Mutations in a minibinder against a DJ-1/PfpI domain-containing protein

The target is a DJ-1/PfpI domain-containing protein from Bacillaceae.

Target sequence: MNKFAFIAYDDFAIWQVALLQKFLKDKSWKMETFSIDGSNVSTDGGIVINVEKSIETEDPNEYDLILLPGGNVTSSLIENQPLRTFLRCYKGNIAASCASAVLLAASGLINGKYTCMPQTNDQYSHLFRNGNYDGSDVCIYKNIITSKGPAHYGFMMAILEKLELTKMDPNLEKIALNLSRNPRASDINGSSI

Starting binder: SNETPEERQIRKEKYIVTLLMDQNADAIRKGDPAKIEELLEKIRGYSEAARQIGKELLAESQQ

This is the structural model for those sequences.
Amino acid sequence: MNKFAFIAYDDFAIWQVALLQKFLKDKSWKMETFSIDGSNVSTDGGIVINVEKSIETEDPNEYDLILLPGGNVTSSLIENQPLRTFLRCYKGNIAASCASAVLLAASGLINGKYTCMPQTNDQYSHLFRNGNYDGSDVCIYKNIITSKGPAHYGFMMAILEKLELTKMDPNLEKIALNLSRNPRASDINGSSI
Amino acid sequence: SNETPEERQIRKEKYIVTLLMDQNADAIRKGDPAKIEELLEKIRGYSEAARQIGKELLAESQQ
């Protein structure tokens, strides 16, 4: 059974990953929620999240994906040694939205193409010194997927495709698009006059 | 995976040892003998493979 480590921290942007989490569950992936010390955290909208696991005690190589949502990435989180060790030692697929790409950079994982919010990139240029900022909405480089926060649909689809979850479900992209953006039928079919 | 239960346990122990040494890197680099003795005692109950990782990390950090 596939499982992923979801790295929760206070005021994280659940809206960037909520639909992704639904589709992973629909595909029988188990989510295990982490915080630094295993304490519960709140979303940026005020929901209290029960946390199952601690970064300080768990081997990341139990998981088939590490998922880092965006949100309020504080200096204490960036400087947290257990989190740096957790990310540095992980060998599987990593996905980081919005400002959370800084956590990858702080762990020595950004050594090629990446994206994040431009303000985040400028503010933490010293941590990104070995990277090549792509500036796209979503960037895939080897096992690392990064995105800007508003690009949550593209981020989700890149992850689902990387995990090979789109191949056996040809309607998944259309359903995900509808739930993310509620487009008109003509926009989906690409009609023009 | 093809990992046996014993192999999985050894991998987890190696990770815990790595984390322990990373958390104490400053004290190890400074050569604090009380901290180094404490760390060696903390890993005594782990597998030989995990203890060997710890000894290597201690040696590397004391440059």
């Amino acid at each position: 059974m596939n499982k992923f480590a979801f790295i929760a921290y206070d005021d994280f942007a659940i809206w960037q990953v909520a639909l992704l989490q639904k589709f992973l569950k629909d595909k029988s992936w188990k989510m295990e929620t982490f915080s630094i010390d295993g304490s519960n955290v709140s979303t940026d909208g005020g929901i209290v999240i029960n946390v199952e696991k601690s970064i300080e005690t768990e081997d990341p190589n139990e998981y088939d994906l590490i998922l880092l949502p965006g949100g309020n990435v504080t200096s204490s989180l960036i400087e947290n040694q257990p989190l740096r060790t957790f990310l540095r030692c992980y060998k599987g697929n990593i996905a980081a939205s919005c400002a959370s790409a800084v956590l990858l950079a702080a762990s020595g994982l950004i050594n090629g193409k990446y994206t994040c919010m431009p303000q985040t990139n400028d503010q933490y240029s010293h941590l990104f010194r070995n990277g090549n900022y792509d500036g796209s909405d979503v960037c895939i480089y080897k096992n690392i997927i990064t995105s800007k926060g508003p690009a949550h649909y593209g981020f989700m689809m890149a992850i689902l495709e990387k995990l090979e979850l789109t191949k056996m479900d040809p309607n998944l992209e259309k359903i995900a698009l509808n739930l993310s953006r509620n487009p008109r039928a003509s926009d989906i079919n690409g009609s023009s006059i | 995976s093809n990992e046996t239960p014993e192999e999985r346990q050894i991998r987890k122990e190696k990770y815990i040892v790595t984390l322990l040494m990373d958390q104490n890197a400053d004290a190890i680099r400074k050569g604090d003998p009380a901290k180094i003795e404490e760390l060696l005692e903390k890993i005594r109950g782990y597998s030989e493979a995990a203890r060997q990782i710890g000894k290597e990390l201690l040696a590397e950090s004391q440059q």

All structures and outcomes described here are predicted rather than measured, and real binding may differ.

1. The first round makes Y15L+D22Y in the starting binder, our initial template. Binder Y15 lies against target E58, D59, P60, T85, F86 and C89. Two turns along the same first helix, D22 touches target Q81, hydrogen-bonds to T85 and forms a salt bridge with R88. Relative to the template, the pair greatly weakens the predicted association, leaving no reliable bound structure. Losing the ring, losing the charge or both could be responsible, and neither mutation is kept.

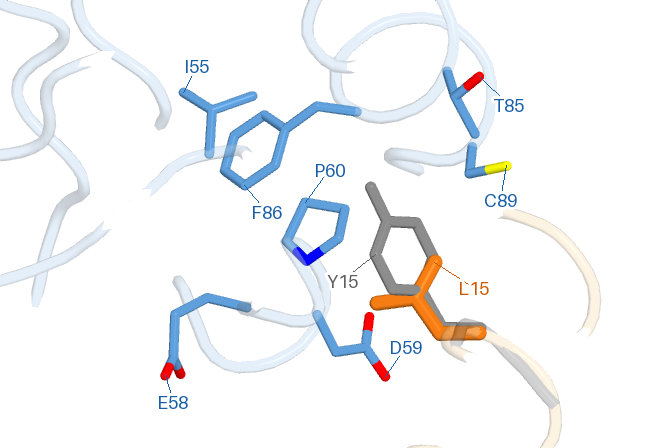
Y15L laid onto the template's pose near target D59, P60, F86 and C89, with the old side chain gray, the new one orange and target residues blue. In every panel, a dashed line is a polar contact in that particular model; only those that persist from model to model count as bonds in the text.

2. K12W+L19M changes the binder one turn to either side of Y15. K12 rests on target E62 and pairs with its charge, while L19 contacts target E56, P82 and T85. With these mutations, predicted affinity falls sharply, and the template stays. The binder cannot be placed with confidence. Tryptophan gives up a positive charge beside an acidic loop and methionine is more flexible than leucine, so either could be costly.

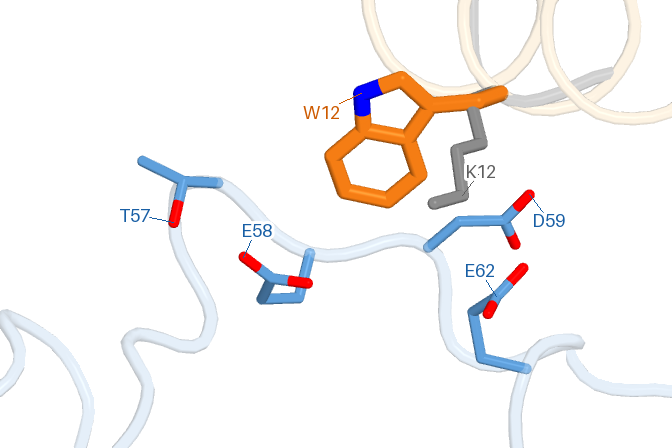
K12W superposed on the template's pose, with target T57, E58, D59 and E62.

3. T18W enlarges a residue of the binder's first helix that only grazes target T85, R88 and C89. The mutation is predicted to make binding far worse and is dropped. There is no dependable complex to inspect, but I suspect the gap facing the target helix is too narrow for an indole. A light contact need not mean there is room to spare.

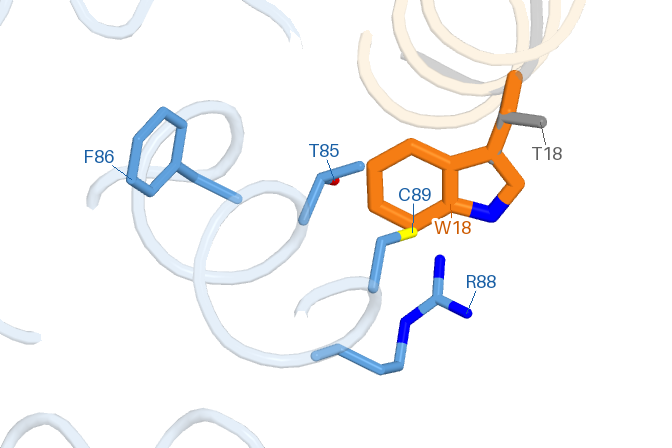
T18W laid onto the template's pose beside target T85, F86, R88 and C89.

4. R8F replaces a binder arginine that forms a salt bridge with target E62 but also sits near the like charge of target K3. In the prediction, this renders the binder much less potent, with no clear docking position, so R8 stays. The attraction to E62 probably matters more than any repulsion from K3, and a phenyl ring is a poor partner for a carboxylate.

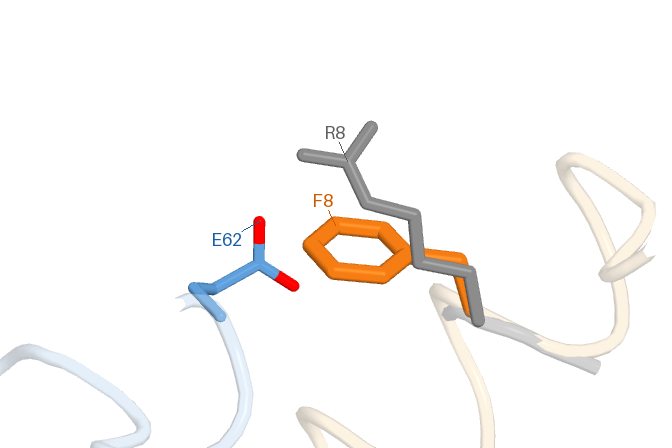
R8F in the template's pose, shown with target E62.

5. Y15A+L19G strips two binder side chains: the tyrosine spanning the target's loop at E58 to P60 and its helix at T85 to C89, and the leucine against target E56, P82 and T85. Compared with the template, the modelled association is far weaker, and the pair is discarded. No convincing complex emerges. Much of the packing surface is gone, and glycine may also loosen the binder's helix, though these effects cannot be separated here.

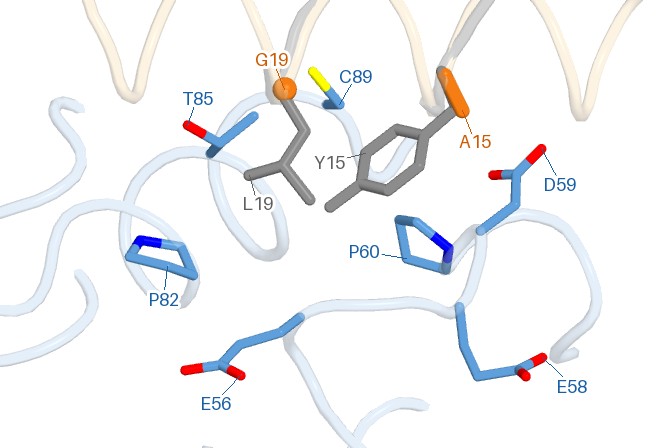
Y15A+L19G overlaid on the template's pose among target E56, D59, P60, P82, T85 and C89.

6. Y15M+I16T exchanges the same binder tyrosine along with its neighbour I16, which leans on target T57. Expected affinity drops steeply, and the template is unchanged. The binding geometry becomes uncertain. Methionine is hydrophobic but may be unable to replace a broad, flat ring, while threonine offers T57 less nonpolar surface and could share the blame.

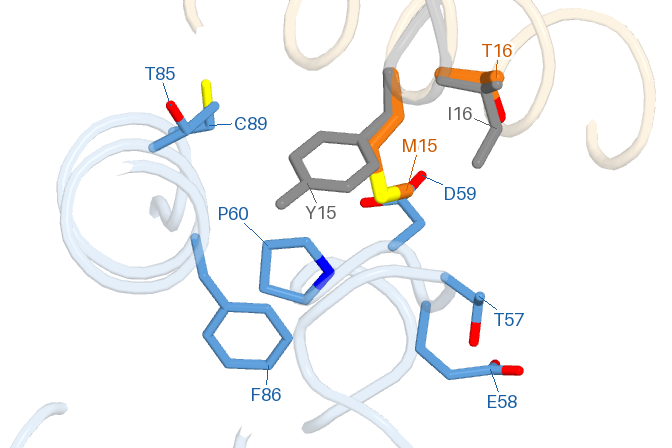
Y15M+I16T laid onto the template's pose near target T57, D59, P60, F86 and C89.

7. Y15K alters only the binder tyrosine, whose partners include acidic target E58 and D59 as well as P60, F86 and C89. It makes computed binding much worse and is not retained. The binder finds no trustworthy placement. This single mutation shows that Y15 matters in its own right, and suggests that a positive charge near the acids cannot make up for aromatic packing.

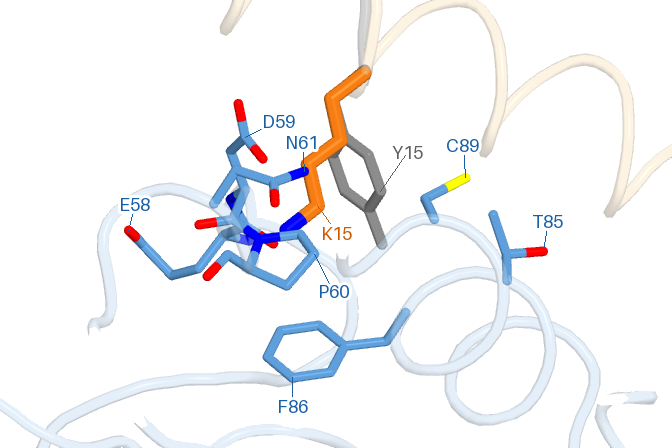
Y15K superposed on the template's pose, with target E58, D59, P60, F86 and C89.

8. I16Q puts a polar amide where the binder's isoleucine rests against target T57. The mutation renders the binder more potent in the prediction, and this variant becomes the template. Q16 hydrogen-bonds to the backbone of T57. Loops often leave backbone groups available, and reaching one with a longer side chain plausibly explains the gain.

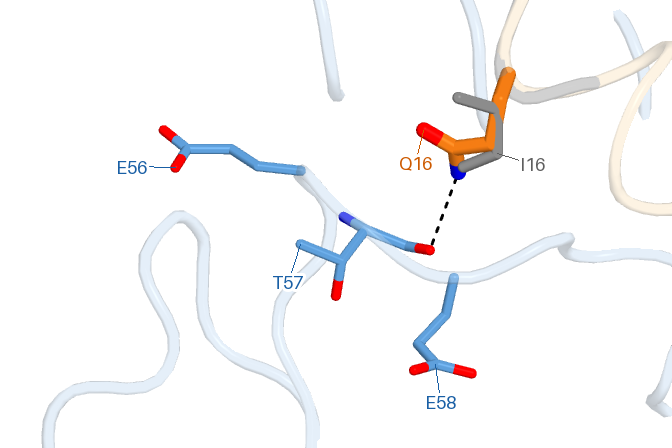
I16Q beside target E56, T57 and E58.

9. R8W+Y15L is made on the Q16 template. Here binder R8 pairs with target E62, and Y15 adds a hydrogen bond to the backbone of target F86 to its earlier packing. Relative to the template, the pair severely weakens the predicted association and is set aside. No reliable contacts can be read. The result fits the earlier losses at both positions, since tryptophan cannot form the salt bridge and leucine has neither ring nor hydroxyl.

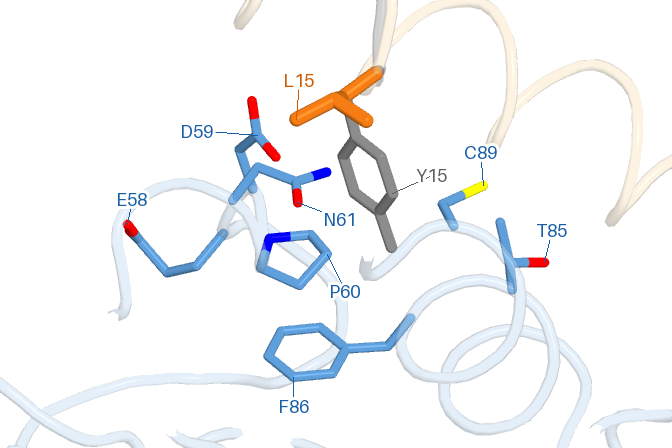
Y15L in the template's pose, surrounded by target D59, P60, N61, F86 and C89.

10. R11N shortens and neutralizes a first-helix arginine of the binder that forms salt bridges with target D59 and E62 and lies against N61. With R11N, computed affinity falls a long way, so the arginine is kept. The complex is no longer well defined. Asparagine probably lacks both the reach and the charge to engage two carboxylates on this loop.

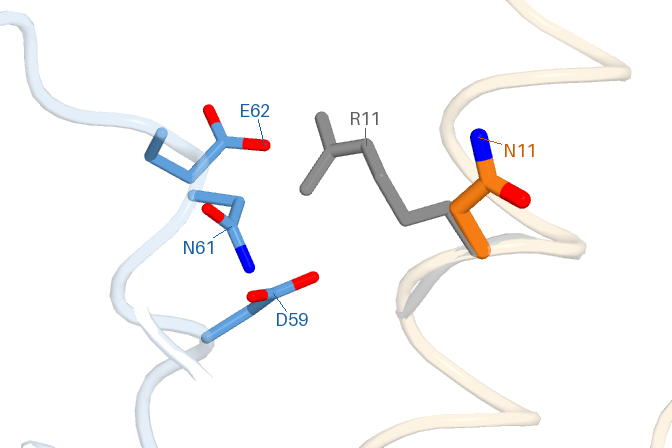
R11N overlaid on the template's pose near target D59, N61 and E62.

11. R8T+D22E changes both ends of the binder's contact surface, where R8 pairs with target E62 and D22 meets target Q81, T85 and R88. Together they make predicted binding far worse, and neither goes forward. The new contacts are too uncertain to describe. Losing the arginine may be enough, as round 4 suggests, so we cannot tell whether a longer acid at position 22 is tolerated.

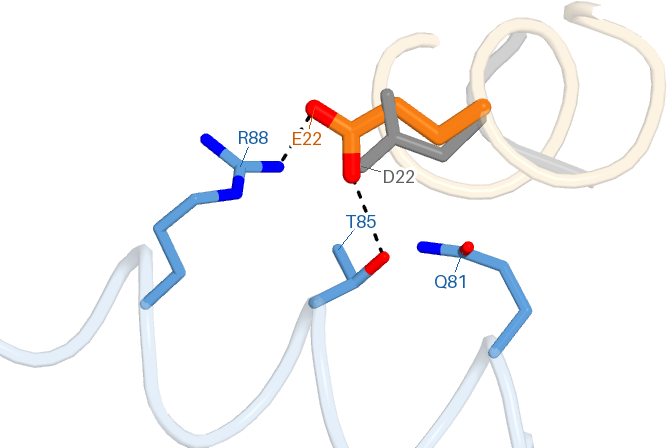
D22E with target Q81, T85 and R88.

12. D22Q alone replaces the binder aspartate that touches target Q81, hydrogen-bonds to T85 and pairs with R88. It is expected to render the binder far less potent, and D22 remains. No settled binding mode appears. Glutamine can still form hydrogen bonds, so the likely cost is the missing negative charge, the extra length or both.

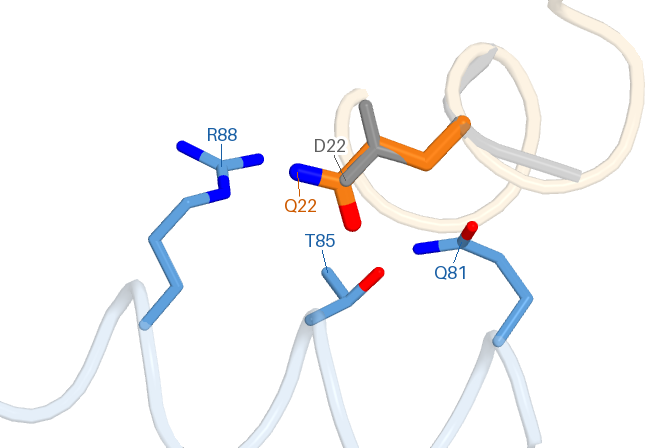
D22Q laid onto the template's pose beside target Q81, T85 and R88.

13. Q23T shortens a residue on the binder's first helix that just brushes target Q81 and P82. Relative to the template, it strengthens the predicted association, and T23 is carried forward with Q16. The threonine makes only glancing contact with Q81, so the contacts do not explain the improvement.

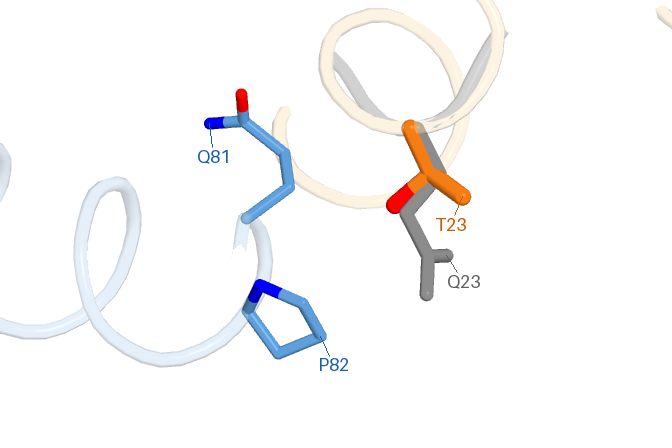
Q23T next to target Q81 and P82.

14. L19V trims the binder leucine, which in this template sits against target P82 and T85. With valine, modelled affinity falls, and L19 is retained. V19 still touches both residues, but contacts shift elsewhere. Binder R11 trades packing against target N61 for D59, binder K12 loses its packing against target E62 and gains a salt bridge with E58, and binder Y15 leaves target T85 while gaining a hydrogen bond to the backbone of I55. The shorter side chain may let the helix settle in a less favorable position.

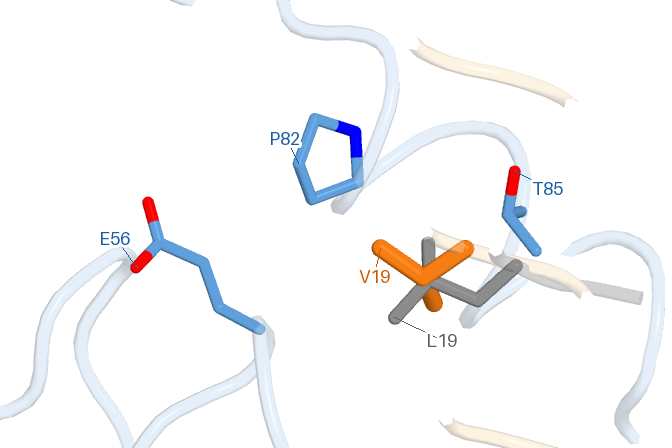
L19V with target E56, P82 and T85.

15. T18E places an acid where the binder threonine lightly touches target T85, R88 and C89. This makes predicted binding much worse, and the template stands. Yet E18 forms a salt bridge with R88 and rests against C89, while binder K12 loses its packing against target E62. These contacts hardly account for so large a drop. Taken with T18W, the result suggests that larger side chains fit poorly here, even when they find a partner.

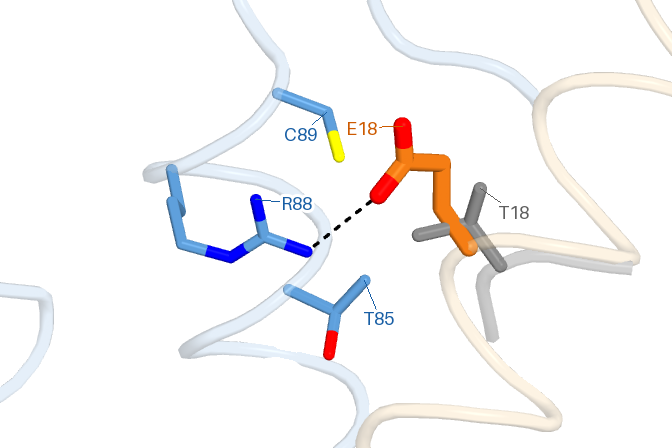
T18E facing target T85, R88 and C89.

16. Q16F+D26E replaces the binder glutamine that hydrogen-bonds to the backbone of target T57, along with a first-helix aspartate that has no lasting target contact. The pair renders the binder more potent in the prediction and is adopted. F16 lies against target T57 and E58, while E26 still has no steady partner. Binder K12 gains packing against target D59, and binder Y15 loses its hydrogen bond to target F86. The ring's broader contact with the loop is a plausible cause, but neither mutation is tested alone.

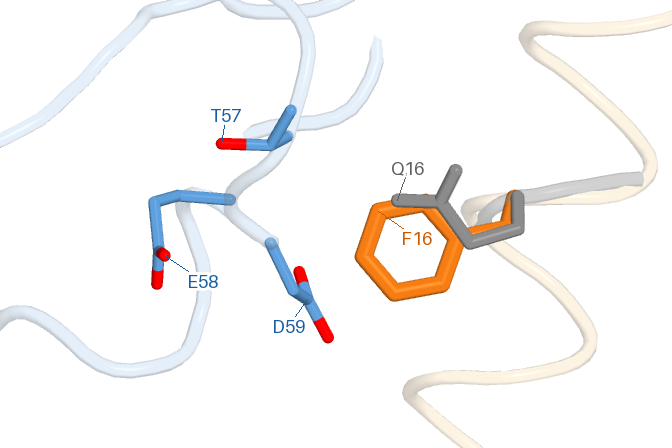
Q16F alongside target T57, E58 and D59.

The best design overall comes from round 16. It carries I16F+Q23T+D26E relative to the start and is predicted to bind far better, with a confidently modelled interface.

Final binder: SNETPEERQIRKEKYFVTLLMDTNAEAIRKGDPAKIEELLEKIRGYSEAARQIGKELLAESQQ

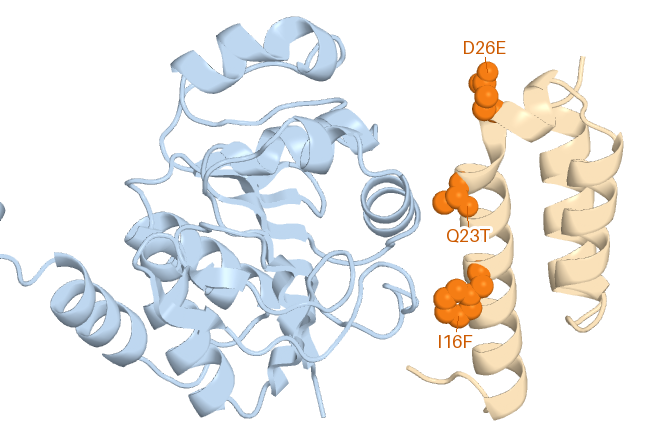
The whole final complex, with the target pale blue, the binder pale orange and the side chains that differ from the start as orange spheres.

The predictions favor a binder that lays one helix across the target's acidic loop, T57 to E62, and its helical surface from Q81 to C89. Facing the loop, they favor positive side chains: binder R8 pairs with target E62, binder R11 pairs with target D59 and E62, and binder K12 lies against those same acids. In the middle they favor tyrosine at position 15, spanning loop and helix, and leucine at 19 against target P82 and T85. At the far end, aspartate at 22 complements target T85 and R88.

The predicted gains come around this core. Binder position 16 accepts glutamine or, in the company of E26, phenylalanine. Threonine is preferred to glutamine at 23, and in the final complex it rests against target Q81 and P82. The predictions argue against neutralizing binder R8, R11 or D22, removing the ring of Y15, shortening L19, or putting a bulky or acidic residue in place of T18.